The target is the ATP-dependent Clp protease adaptor ClpS from an Acidobacteriota bacterium.

Target sequence: MSSAVVLPELGEEVFEGEEFRDEKEKLYYVILLNDEDHTYDYVIEMLVDLFGFDEGKAYDHTVEVDKKGHSRLVTLPLAQAERKRDQIHAYGADWRLERSQGAMAALVEPVE

Starting binder: RLDDYAELLRRNPEAEAAQRRVLELMREALRSGSPEVLRRLEAAIRRFEGTGMEPIFRRRLRRIRELLEAQQ

In silico complex, binder last:
Amino acid sequence: MSSAVVLPELGEEVFEGEEFRDEKEKLYYVILLNDEDHTYDYVIEMLVDLFGFDEGKAYDHTVEVDKKGHSRLVTLPLAQAERKRDQIHAYGADWRLERSQGAMAALVEPVE
Amino acid sequence: RLDDYAELLRRNPEAEAAQRRVLELMREALRSGSPEVLRRLEAAIRRFEGTGMEPIFRRRLRRIRELLEAQQ
Repeated sequence: MSSAVVLPELGEEVFEGEEFRDEKEKLYYVILLNDEDHTYDYVIEMLVDLFGFDEGKAYDHTVEVDKKGHSRLVTLPLAQAERKRDQIHAYGADWRLERSQGAMAALVEPVE
Repeated sequence: RLDDYAELLRRNPEAEAAQRRVLELMREALRSGSPEVLRRLEAAIRRFEGTGMEPIFRRRLRRIRELLEAQQ
């Protein structure tokens, strides 16, 4: 029926103050954590979809998560890192595995 | 688009329920091979039209159909 008009966001910083020369912007790791409820194919597909990695890089991260229990995927300013964590959490369960009931977990941790 | 979808899920319980419905139908389609379940799955995916998850769900549906056809 009606095409929805998406209104501007609420509660977001809306202004012109992008003039900033901050050489000390704090950076954060986005860290993917291992679990037993997601296949290799799931993780590779997710990393390609959400991070734009090629399949080789996605595979390398997948192996690292599997073998070391975690992997640092990217380093980003806080808001961007939090958005990536939220995207991981929104990616959902693995359709290939009946026991999978939700997304993988990710952490955002300061570089220092 | 994926940024928008994650935000939608955080703010909207109906979107989370709709995503679970898609998952449940995917698993039922694989278990049953039912054309009726596949039709319901496609309808459930249409609720995500315009979001970043729609193309992802459609890729999964295509893969599920390929798997089921290979079993005939």

All structures here were computed, and each change in binding reflects a model's prediction for that variant's interface rather than a measurement.

## Variant 1: positions 3, 10 and 56

Swapping Asp3→Asn, Arg10→Ile and Ile56→Leu in the starting binder had a strongly negative predicted effect. On its first helix, Asp3 had hydrogen-bonded to target Gln87 and Arg10 had formed a salt bridge with target Asp86. On the fourth, Ile56 had rested against target Asp49 and Tyr91. Isoleucine cannot form that salt bridge, but the variant could not be placed reliably, and no single swap could be blamed.

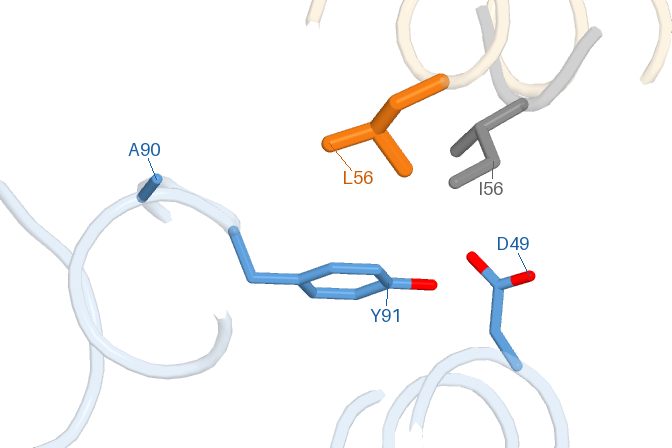
Ile56→Leu near target Asp49, Ala90 and Tyr91, with the old side chain gray, the new one orange and target residues blue. These views use one predicted model apiece and draw its polar contacts as dashes; the text counts only contacts that most of the models share.

## Variant 2: position 23

Leu23→Val, on the binder's second helix, was predicted to stabilize the complex. Leucine had touched target Ala93 and Trp95, whereas valine touched only Trp95. Losing a contact does not explain a gain, though a shorter side chain may have let this target loop settle more comfortably. This became the running best.

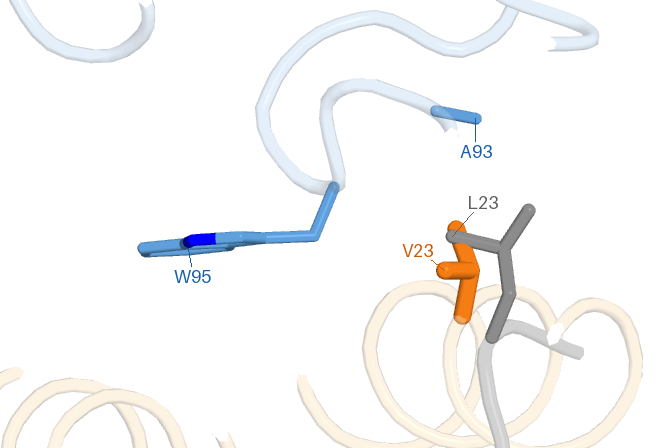
Leu23→Val beside target Ala93 and Trp95.

## Variant 3: positions 3, 10 and 60

Together, Asp3→Ile, Arg10→Ser and Arg60→Leu were predicted to destabilize the complex severely. No dependable binding mode emerged. The swaps removed the groups that had bonded to target Gln87 and Asp86, along with the long arginine lying against target Trp95. Any of these losses could have mattered.

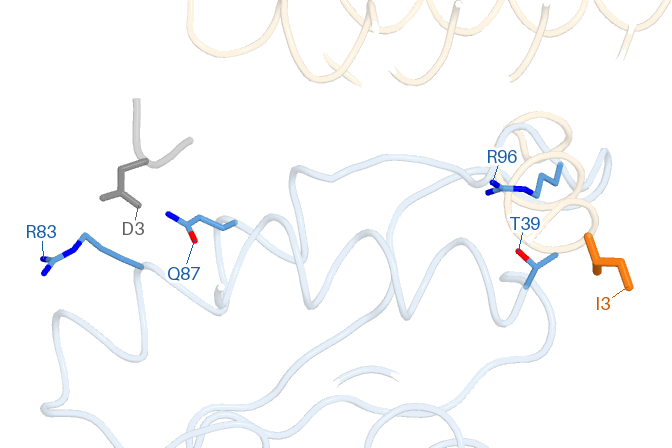
Asp3→Ile, with the variant laid onto the earlier design's pose, and target Thr39, Arg83, Gln87 and Arg96.

## Variant 4: positions 23 and 30

The predicted effect of Val23→Thr with Leu30→Phe was positive. Both second-helix positions stayed in contact with target Trp95. Threonine has nearly the shape of valine, while phenylalanine offers the indole a broader, aromatic surface, although neither swap was tested alone.

Elsewhere, binder Tyr5 gained packing and a backbone hydrogen bond at target Gln87, and Arg27 came to lie against Trp95. Binder Ile56 lost contact with target Asp49, and Arg63 with Trp95. Both swaps were carried forward.

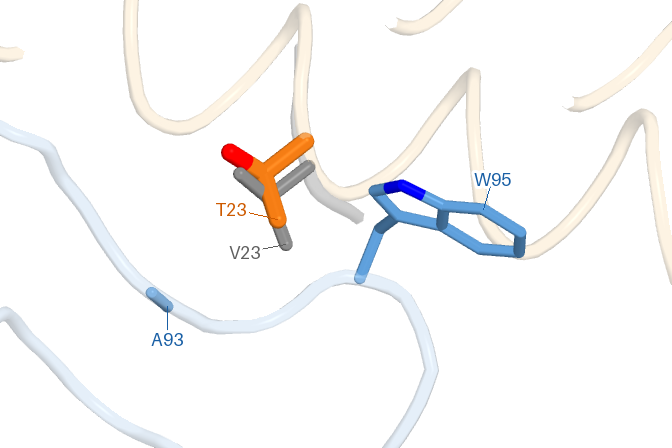
Val23→Thr beside target Ala93 and Trp95.

## Variant 5: position 26

Met26→Gln was predicted to destabilize the complex greatly. Like methionine, glutamine reached from the second helix to target Trp95, and binder Leu9 even gained a contact with target Ala90. The likely cost was chemical: a polar amide, which needs hydrogen-bond partners, had replaced a greasy thioether well suited to an aromatic ring.

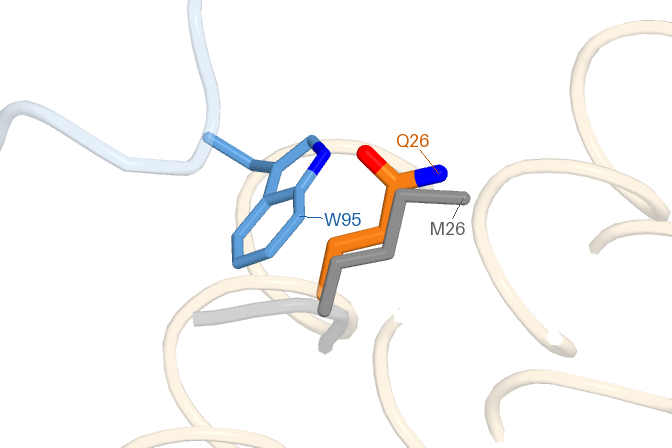
Met26→Gln next to target Trp95.

## Variant 6: positions 6, 27 and 57

With Ala6→Leu, Arg27→Lys and Phe57→Met, the predicted effect was positive. Leu6 met target Asp86 and Gln87 as alanine had, with more surface to offer. Arg27 had hydrogen-bonded to the target backbone at Asp94, Trp95, Leu97 and Ser100. Lysine bonded to the backbone at Glu98 and Ser100 instead, still lying against Trp95 and Glu98. Neither residue at binder position 57 held a steady target contact.

Binder Leu2 picked up target Gln87 and Thr23 picked up Ala93, while Tyr5 let go of target Leu50 and Gln87. The credit could not be divided, and all three swaps entered the running best.

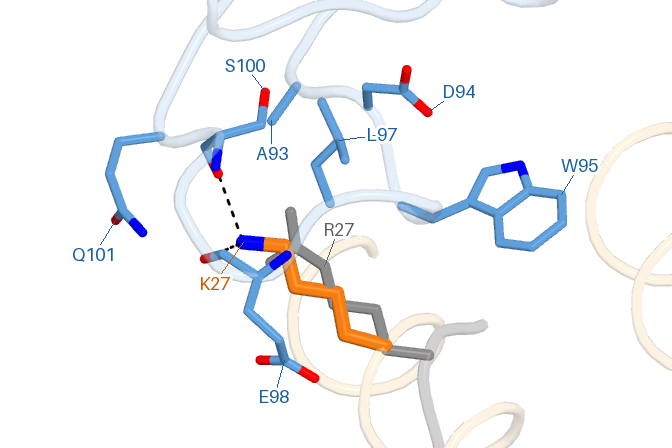
Arg27→Lys by the target loop, including Asp94, Trp95, Leu97, Glu98 and Ser100.

## Variant 7: positions 24, 63 and 67

Glu24→Asp, Arg63→Ser and Leu67→His had a negative predicted effect. Glu24 had only grazed target Ser100 and Gln101, and aspartate made no lasting contact. On the fourth helix, Ser63 still touched target Trp95, but His67 lost leucine's contact with it. Binder Thr23 also slipped off target Ala93. Thinner nonpolar cover around the tryptophan was a plausible cause.

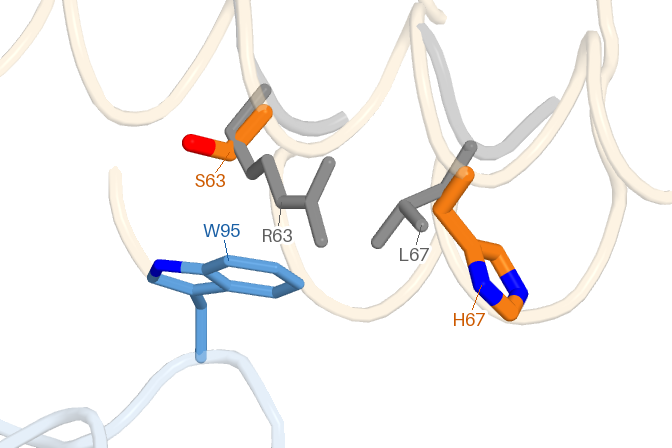
Arg63→Ser and Leu67→His around target Trp95.

## Variant 8: position 27 to isoleucine

For Lys27→Ile, the predicted effect was sharply negative, and the model could not settle on a pose. Lysine had laid its chain along target Trp95 and Glu98 and donated hydrogen bonds to the loop's backbone. Short, branched isoleucine has no side-chain donor, so that anchor was presumably lost.

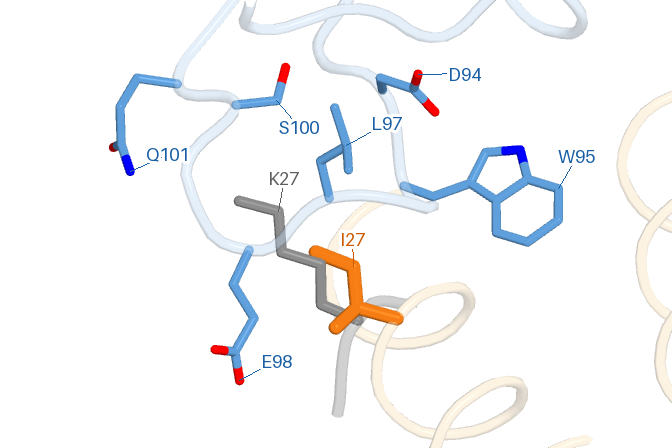
Lys27→Ile with target Trp95, Glu98, Ser100 and neighboring loop residues.

## Variant 9: position 27 to histidine

Lys27→His was predicted to destabilize the complex heavily. Histidine touched target Glu98 and bonded to the backbone of Trp95, but lost lysine's bonds to Glu98 and Ser100. The salt bridge from binder Arg31 to Glu98 also went, as did Leu67's contact with Trp95. A new bridge from binder Asp3 to target Arg83 did not compensate. The loop seemed to need the reach and positive charge that lysine and arginine share.

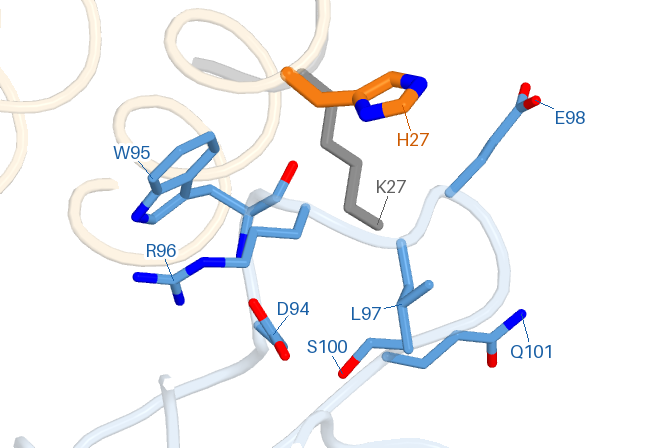
Lys27→His among target loop residues, including Trp95, Glu98 and Ser100.

## Variant 10: position 56

Ile56→Ser had a large negative predicted effect. In the running best, this fourth-helix isoleucine leaned on target Tyr91, and with serine no credible pose remained. A small hydroxyl side chain probably could not replace the hydrocarbon bulk against the tyrosine.

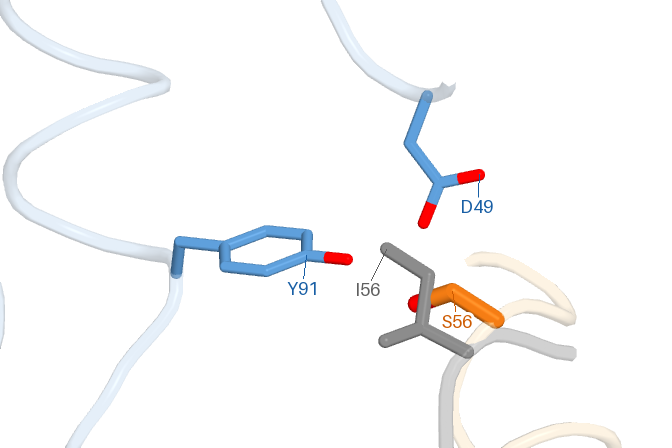
Ile56→Ser, with the variant laid onto the earlier design's pose, near target Asp49 and Tyr91.

## Variant 11: positions 56 and 63

The pair Ile56→Asn and Arg63→Gln was predicted to destabilize the complex markedly. The old side chains had met target Tyr91 and Trp95, respectively, and the variant's placement was too uncertain to assign new contacts. The result fitted a need for nonpolar bulk at position 56, though the lost arginine may have contributed.

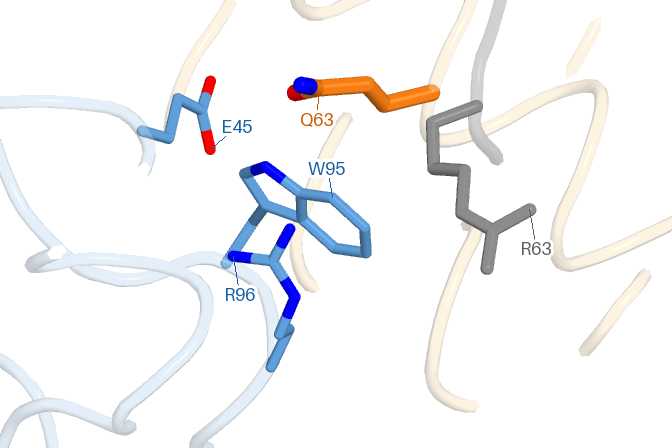
Arg63→Gln with target Glu45, Trp95 and Arg96.

## Variant 12: positions 24 and 59

Combining Glu24→Phe with Arg59→Lys gave a strongly negative predicted effect. Phe24 found no steady partner, and Lys59 kept the fourth helix's salt bridge to target Asp49. Binder Met53 and Arg60 gained packing against target Tyr91, while Thr23 lost target Ala93. These modest shifts did not explain so large a drop.

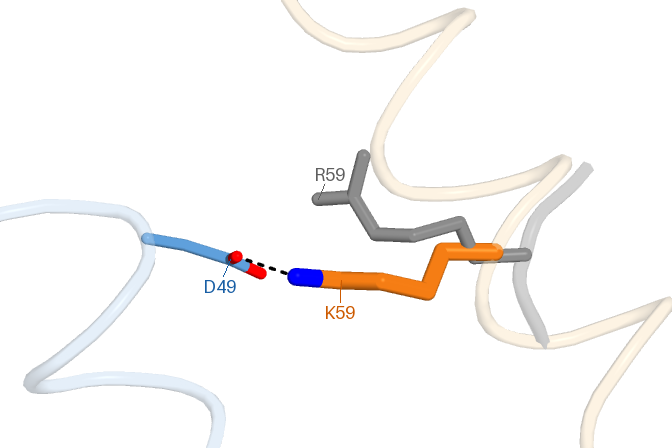
Arg59→Lys opposite target Asp49.

## Variant 13: positions 6 and 53

Leu6→Asn and Met53→Ile were predicted to destabilize the complex substantially. Asn6 still touched target Asp86 and Gln87. Met53, on the fourth helix, had brushed target Ala90 and Tyr91, whereas isoleucine made no stable contact, and binder Arg60 gained packing on Tyr91. Since alanine and leucine had both served at position 6, a polar amide may have suited it poorly, but the swaps were not separated.

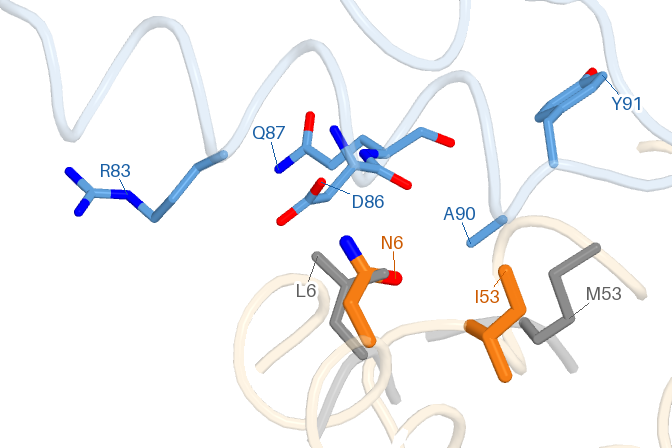
Leu6→Asn and Met53→Ile with target Arg83, Asp86, Gln87, Ala90 and Tyr91.

## Variant 14: positions 24, 31 and 60

The predicted effect of Glu24→Ile, Arg31→Leu and Arg60→Lys was steeply negative. Ile24 had no steady target contact. Lys60 preserved arginine's hydrogen bond to the backbone of target Tyr91 and its contact with Trp95, and added packing on Tyr91.

Leu31 touched target Glu98 but could not form a salt bridge, and binder Lys27 lost its hold on Glu98 too. Releasing that glutamate was the likeliest cost, despite new contacts from binder Asp3 to target Arg83 and from Phe30 to target Arg96.

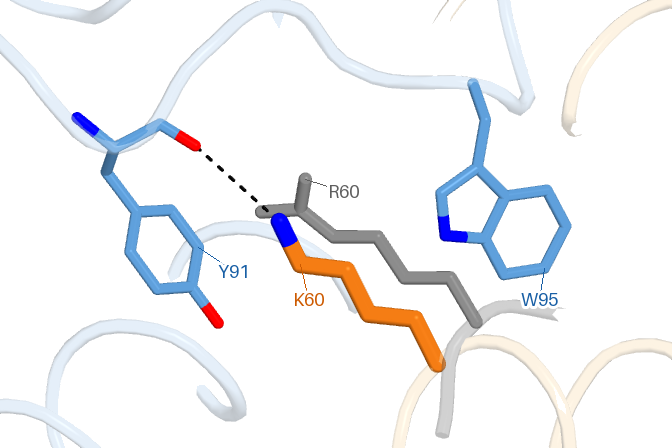
Arg60→Lys beside target Tyr91 and Trp95.

## Variant 15: position 26

Met26→Trp was predicted to destabilize the complex severely. Methionine's flexible chain had fitted against target Trp95, and the variant yielded no trustworthy pose. A rigid indole was probably too bulky there. Taken with the glutamine result, this suggested that the position needed both nonpolar character and moderate size.

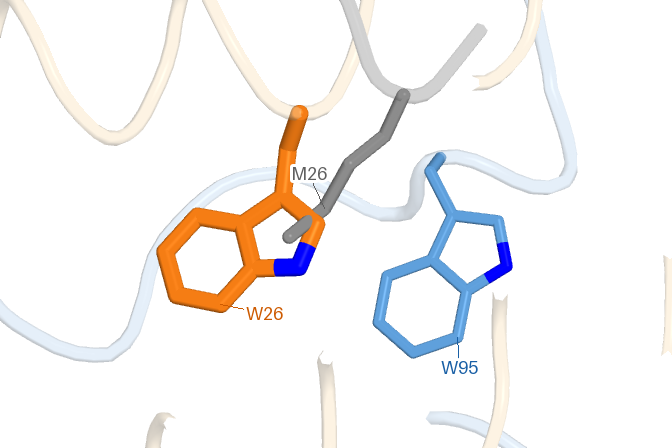
Met26→Trp next to target Trp95.

## Variant 16: positions 1 and 24

With Arg1→Lys and Glu24→Asp, the predicted effect was essentially neutral, and the running best stood. Binder position 1, at the N-terminus, had no steady target contact either way, and Asp24 gave up only a glancing one. Its tolerance here suggested that the loss in variant 7 came from position 63, position 67 or both.

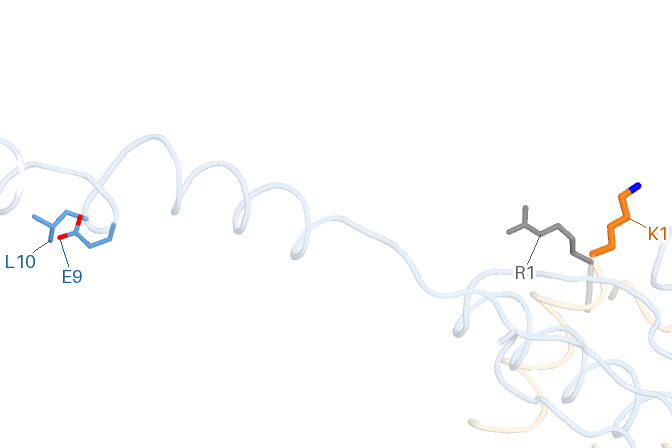
Arg1→Lys with target Glu9 and Leu10.

## What the predictions favor

The best design overall was variant 6, which carried Ala6→Leu, Leu23→Thr, Arg27→Lys, Leu30→Phe and Phe57→Met. Its interface was confidently modelled, and its predicted binding was far better than that of the starting binder.

Final binder: RLDDYLELLRRNPEAEAAQRRVTELMKEAFRSGSPEVLRRLEAAIRRFEGTGMEPIMRRRLRRIRELLEAQQ

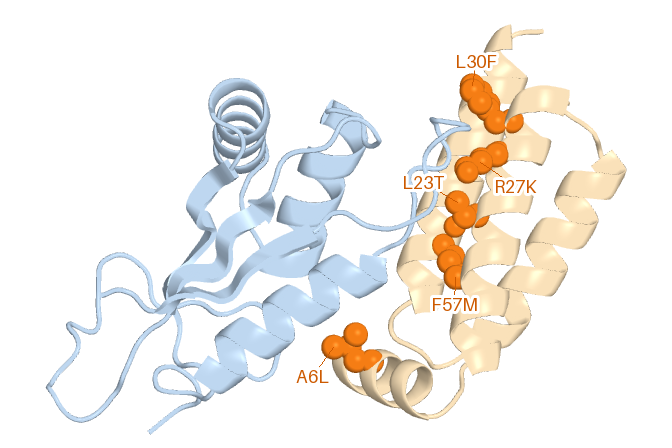
The final complex, with the target pale blue, the binder pale orange and side chains that differ from the start as orange spheres.

Above all, the predictions favored enclosing target Trp95. Binder Thr23, Met26 and Phe30 met it from the second helix, with Arg60, Arg63, Ile64 and Leu67 contributing from the fourth. A compact side chain suited position 23, and a flexible nonpolar one suited 26. Beside this cluster, the target loop favored long, positive side chains: lysine or arginine at 27 for its backbone, and Arg31 for Glu98.

Along the target's helices, the favored design set hydrophobic Ile56 against Tyr91, Arg59 against Asp49, Leu6 against Asp86 and Gln87, and Leu2 and Asp3 against Gln87. Binder Gln19 and Arg60 bonded to the backbone of target Ala90 and Tyr91, respectively.

The clearest things to avoid, each tested alone, were glutamine or tryptophan at 26, isoleucine or histidine at 27, and serine at 56. Combined swaps argued more tentatively against a polar residue at 6, removing the charge at 31, or thinning the cover over Trp95 at 63 and 67.